The binder covers a patch where two loops of the target meet two helices. One loop offers a tyrosine, a cysteine and a proline beside the hydrophobic start of a helix, and acidic side chains lie to either side. The target is a UPF0033 domain-containing protein from a Euryarchaeota archaeon, possibly just one domain of it.

Target sequence: MAAPHSQVLDVLGTYCPVPVIETRRVIRGLSEPLELKLLTDDPETLHDIPALLERTGGKVLSVEDHEPGGWCLTLRLEPQKSA

The starting design is a 71-residue minibinder: SDSIRIYAMAFLLKSGETIYVYVLMREKNRPAEFFIFNKNTGELIRLKSPEEYMRRMREIRKNAVPVEIIQ

Every structure and outcome here reflects how a prediction model sees the interface, and none is a laboratory measurement.

The binder's sheet lays Y7, M9, V23 and M25 over the region around target P17 and V18, while its R5 pairs with target E22. Binder F34, P50, Y53 and M54 gather around target Y15. Further along the binder's helix, M57 lies against target C16 and E44, and R61 forms salt bridges with target E44 and D48. Each design is made from, and compared with, the best so far, which I call the working design.

## Design 1: A8R+F34Y

The predicted effect of A8R+F34Y is strongly negative. The binder adopts a different pose, in which position 8, on its first strand, trades a faint contact with target P17 and I21 for an equally faint one with E44. On the third strand, Y34 loses the packing that F34 has with target Y15. Either the bulky arginine or the added hydroxyl could be responsible.

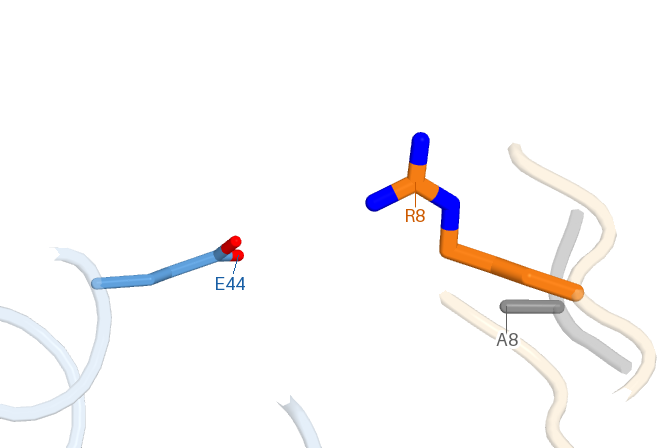
A8R near target E44, with the old binder laid onto the new pose; the old side chain is gray, the new one orange and the target's residues blue. These views use one predicted model apiece and draw its polar contacts as dashes; the text goes by what most predictions agree on, which may be fewer bonds.

## Design 2: Y20E+A32S+R56Y

Y20E+A32S+R56Y has an essentially neutral predicted effect, so the working design stays as it is. These positions, on the binder's second strand, third strand and helix, make no lasting contact with the target before or after, which probably explains their tolerance.

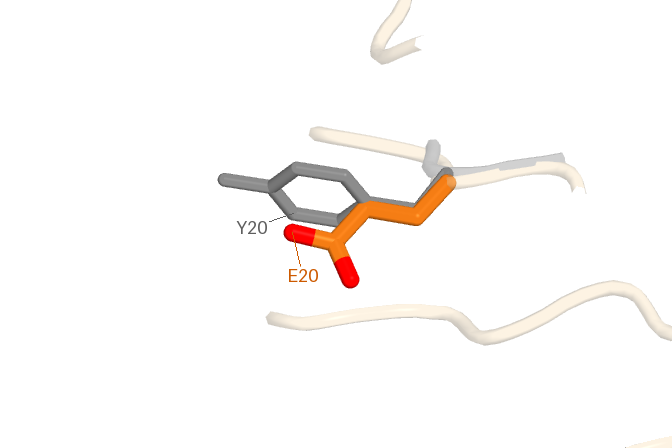
Y20E, with no target residue near enough to draw.

## Design 3: A8K+I69E

With A8K+I69E, the predicted effect is sharply negative. The pose changes, and K8 loses even the alanine's light touch on target P17 and I21. Position 69, on the binder's fifth strand, has no stable contact in either form. Together with design 1, this suggests that a long cation fits poorly at position 8, though neither design isolates it.

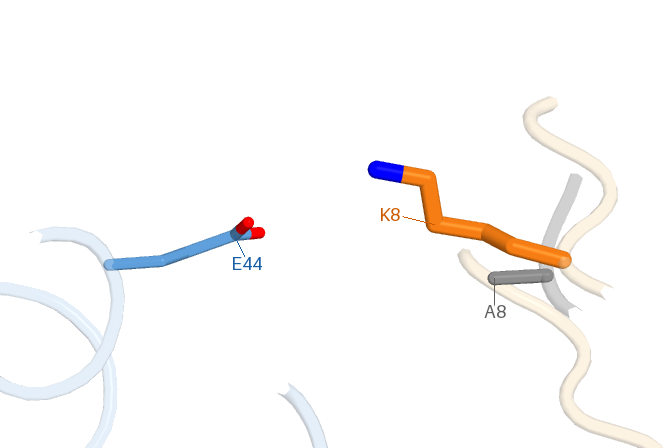
A8K and target E44, with the old binder laid onto the new pose.

## Design 4: R58T

R58T alone has a large negative predicted effect. In the binder's helix, R58 only grazes target E44, yet the threonine variant cannot be placed with confidence. So slight a contact does not explain the result. Losing positive charge near an acidic surface may matter, as may threonine's low helix propensity.

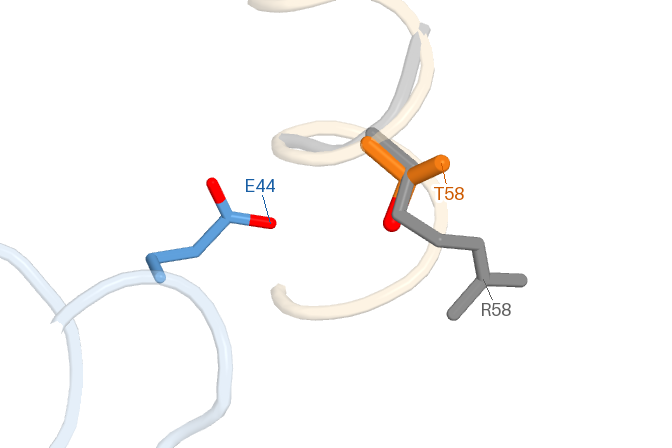
R58T beside target E44, with the variant laid onto the earlier design's pose.

## Design 5: P50V

For P50V, the predicted effect is strongly negative. Proline and valine both rest against target Y15, so the contacts offer no clear reason. P50 sits early in the binder's helix, where its constrained backbone may help shape the pocket around the tyrosine.

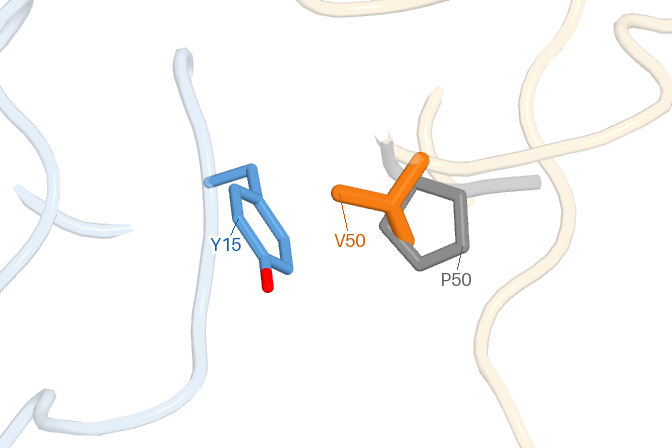
P50V next to target Y15.

## Design 6: Y7I

Y7I produces a heavily negative predicted effect. From the binder's first strand, Y7 spreads across target P17, V18, I21 and E22 and hydrogen-bonds to E22. With isoleucine, no reliable pose emerges. Hydrophobicity alone seems insufficient here, presumably because the site uses both the broad ring and its polar tip.

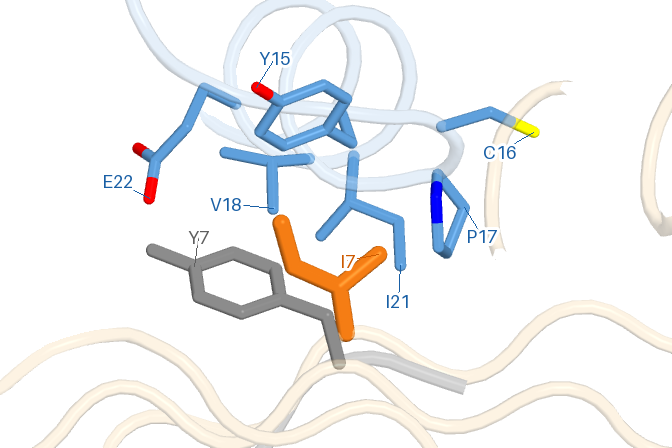
Y7I among target P17, V18, I21 and E22, with the variant laid onto the earlier design's pose.

## Design 7: V23L

The predicted effect of V23L is large and negative. V23, on the binder's second strand, sits against target V18, and with leucine the binder's placement becomes uncertain. An extra carbon may crowd a close fit, and leucine also lacks the beta branching that suits valine to a strand.

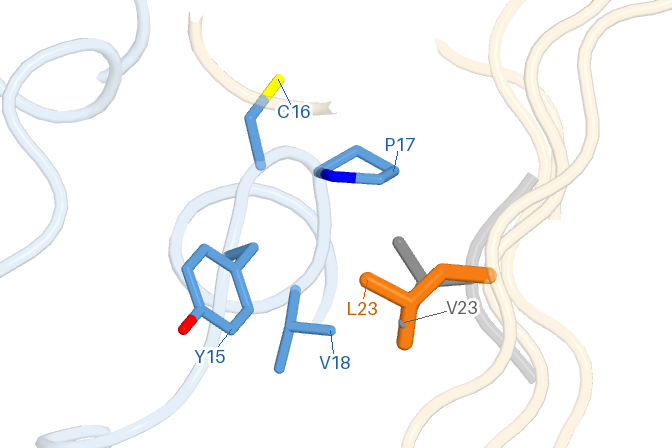
V23L with target Y15, C16, P17 and V18.

## Design 8: R5Q+P50L

R5Q+P50L gives a strongly negative predicted effect. In an altered pose, Q5 on the first strand has no counterpart to the arginine's salt bridge with target E22, and L50 no longer holds target Y15. Removing the like charge near target R25 evidently does not compensate. Design 5 makes the lost proline a suspect, but both substitutions may contribute.

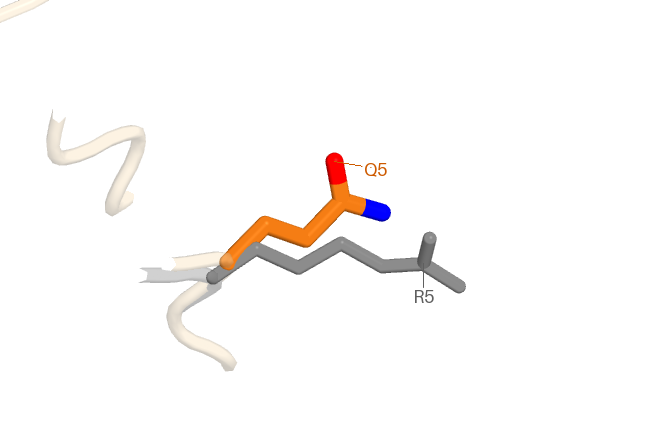
R5Q, with the old binder laid onto the new pose and no target residue close enough to draw.

## Design 9: F34K+I69M

For F34K+I69M, the predicted effect is severely negative. No dependable pose is found, so the new contacts cannot be read. Binder F34 touches target Y15 whereas I69 has no consistent partner, which makes a charge in place of the aromatic ring the likelier cause.

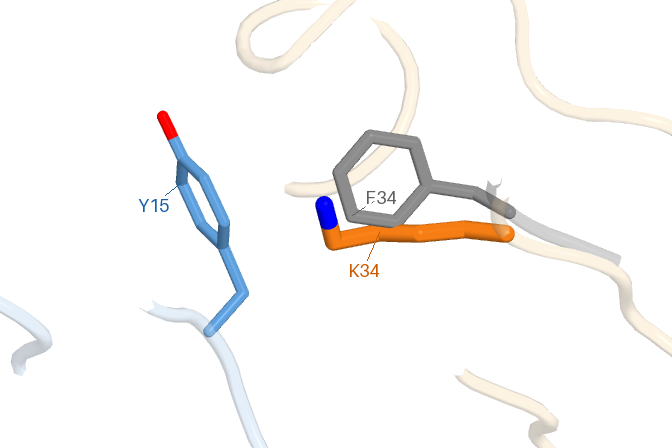
F34K near target Y15, with the variant laid onto the earlier design's pose.

## Design 10: F37L+M54R

F37L+M54R has a positive predicted effect and becomes the working design. In the binder's helix, M54 lies against target Y15 and P43. Arginine gives up P43 but keeps Y15, adding a hydrogen bond to the backbone of target D41 and a salt bridge with D42. Its aliphatic stem can stand in for methionine while its charged tip reaches the acidic loop. That is a plausible source of the gain, though F37L, on the third strand and out of contact, may also contribute.

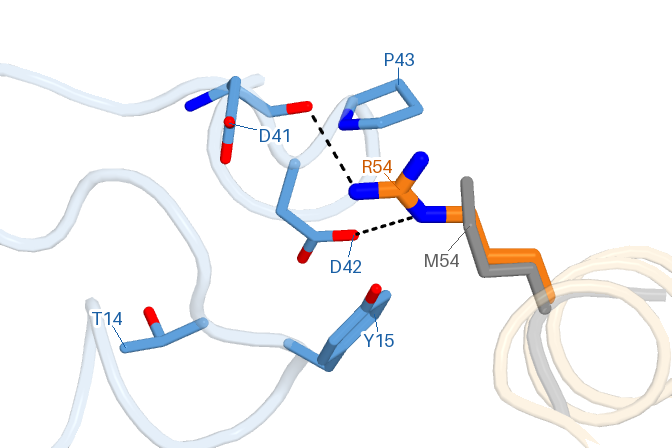
M54R with target Y15, D41, D42 and P43.

## Design 11: A8G+P31E+P66H

The predicted effect of A8G+P31E+P66H is positive, and all three substitutions are carried forward. G8 brushes target P17 and I21 as alanine does, while positions 31 and 66, on the third and fifth strands, remain without firm contacts. The visible change is at binder R30, which now hydrogen-bonds to the backbone of target D10 and L12 and leans on T14. Removing the neighbouring proline may let R30 reach them, but no single substitution can be credited.

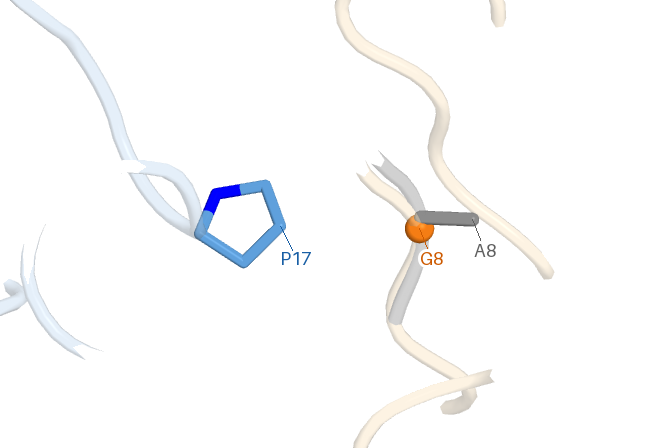
A8G beside target P17.

## Design 12: L47V

With L47V, the predicted effect is positive, and the valine joins the working design. Neither residue at this fourth-strand position engages the target, so the contacts leave the gain unexplained. Valine's preference for strands may steady the binder's sheet.

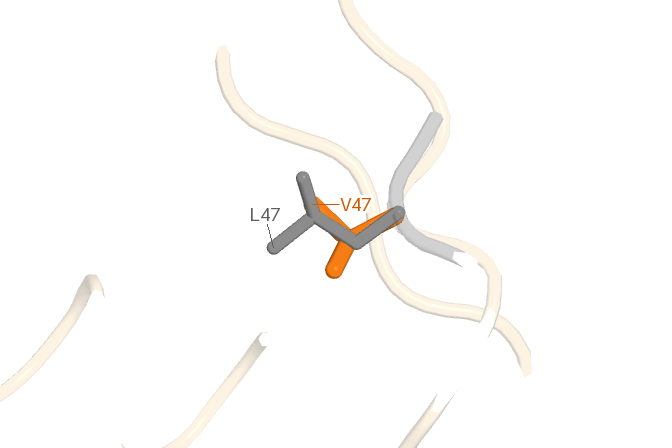
L47V, with no target residue within drawing range.

## Design 13: F34Y+R54E

F34Y+R54E has a strongly negative predicted effect. In the working design, binder F34 and R54 both touch target Y15, and R54 now forms salt bridges with D41 as well as D42. The variant has no trustworthy pose. Glutamate would probably be repelled by those aspartates, although F34Y, also present in design 1, may do harm of its own.

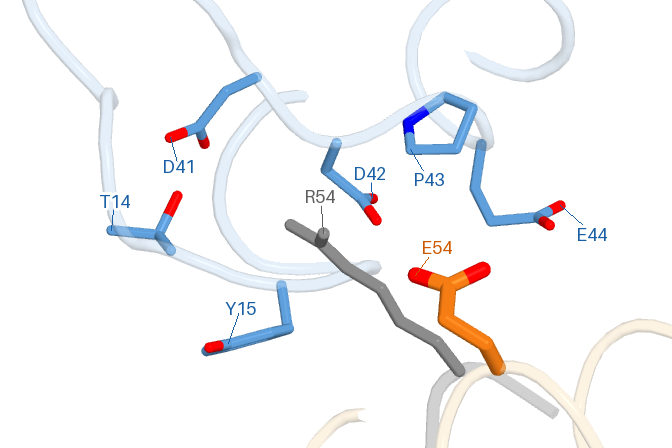
R54E near target Y15, D41, D42 and E44, with the variant laid onto the earlier design's pose.

## Design 14: F34L+R54M+M57K

Together, F34L+R54M+M57K have a large negative predicted effect. L34 still meets target Y15, though without an aromatic ring. M54 keeps target Y15 and regains P43 but forfeits the polar links to D41 and D42. K57 stays on target C16 and exchanges packing against E44 for a salt bridge. The lost arginine contacts are a reasonable explanation, but the substitutions cannot be separated.

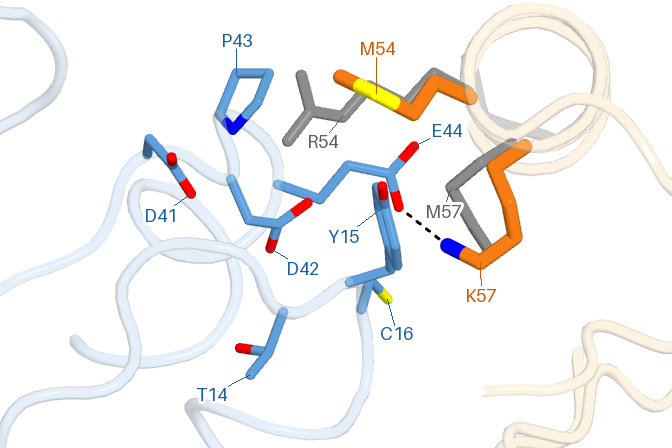
R54M and M57K with target Y15, C16, D41, D42, P43 and E44.

## Design 15: V21I+M57I

The predicted effect of V21I+M57I is about neutral, and neither substitution is kept. On the binder's second strand, I21 settles against target C16 and P17, where valine only skims P17. I57 retains target E44 but loses C16, and binder R54 picks up target P43. Packing gained in one place may offset packing lost in another.

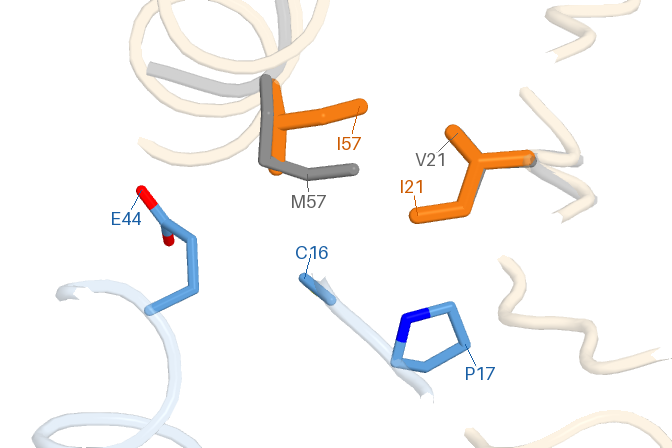
M57I and V21I around target C16, P17 and E44.

## Design 16: M57R

On its own, M57R has a negative predicted effect. Like the lysine in design 14, arginine keeps target C16 and replaces packing against E44 with a salt bridge. This spot seems to prefer a nonpolar side chain, perhaps because the ion pair does not repay the cost of stripping water from the charges.

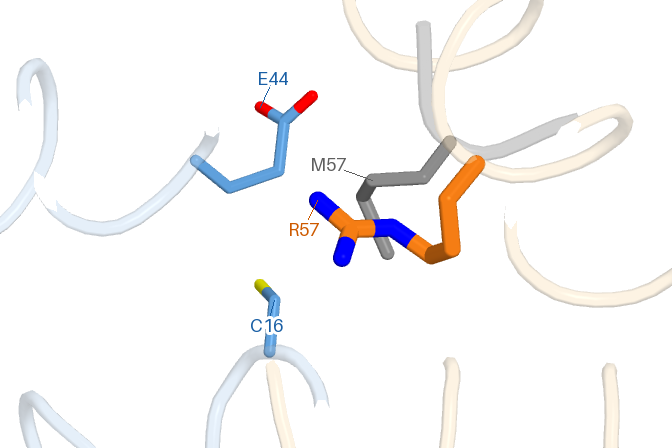
M57R with target C16 and E44.

## Design 17: G8A+R61K

For G8A+R61K, the predicted effect is negative. A8 makes the same glancing contacts as glycine. In the binder's helix, K61 preserves the salt bridges with target E44 and D48 but loses H47, and binder R54 loses its salt bridge with target D41. Arginine's flat guanidinium may suit the histidine better than lysine's amine does, although the restored methyl at position 8 could also matter.

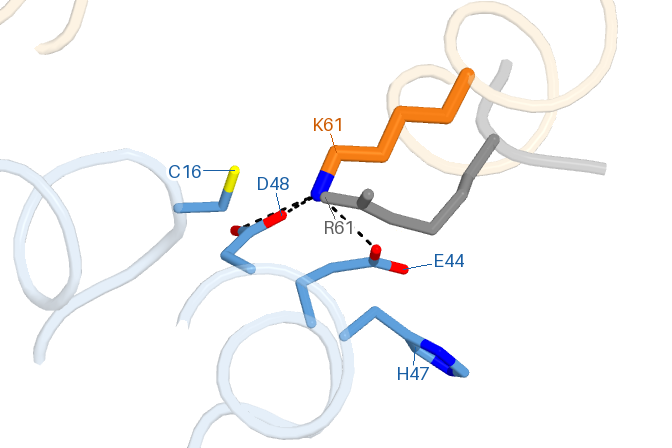
R61K with target E44, H47 and D48.

## Design 18: Y7V+G8L+Q71M

Y7V+G8L+Q71M brings a strongly negative predicted effect. The binder cannot be placed reliably. Valine removes the ring that covers target P17, V18, I21 and E22, a likely cause given design 6, and leucine adds bulk next door. The binder's terminal Q71 bonds to target R24 through backbone, which methionine could in principle preserve.

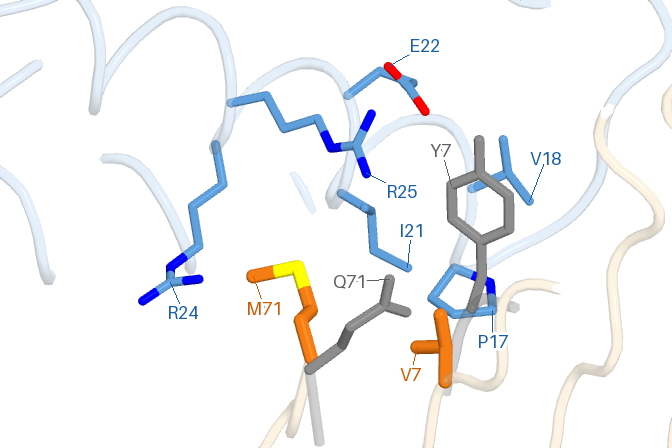
Y7V and Q71M near target P17, V18, I21, E22 and R24, with the variant laid onto the earlier design's pose.

## The resulting binder

The best overall is design 12, which carries A8G+P31E+F37L+L47V+M54R+P66H. Relative to the start, the predicted effect is strongly positive, and the interface is modelled with confidence.

Final sequence: SDSIRIYGMAFLLKSGETIYVYVLMREKNREAEFFILNKNTGELIRVKSPEEYRRRMREIRKNAVHVEIIQ

In this complex, binder R30 also forms a salt bridge with target D10, M9 reaches target D48 as well as P17, and I69 lies against target V20, I21 and R24.

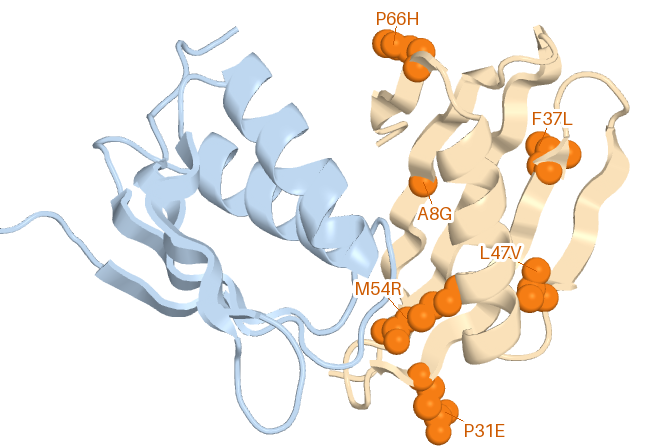
The whole final complex, with the target pale blue, the binder pale orange and the side chains that differ from the start as orange spheres.

## What this target wants

The predictions favor a closely fitted hydrophobic centre. Over target P17, V18 and I21, that means tyrosine at binder position 7 and valine at 23, where even isoleucine and leucine, respectively, are costly. Around target Y15, they favor proline at 50 and probably phenylalanine at 34, although the latter is only ever changed alongside other positions. Binder M9, M25 and Y53 complete this centre but are untested.

Toward the acidic edges, the favored design uses arginines that combine packing with charge: R54 at target Y15, D41 and D42, R61 at E44, H47 and D48, and R30 at T14 and D10. Binder R5 pairs with target E22. Support for these comes from contacts and combined substitutions, while a single substitution favors arginine over threonine at 58. Positive charge does not help everywhere, since position 57 does better with methionine than with a salt-bridging arginine.

The predictions argue against extra bulk at 23, loss of the ring at 7 and, less directly, a large residue at 8 or an acid at 54. They also favor valine over leucine at 47, so a strand position that makes no steady contact with the target can still influence the modelled interface.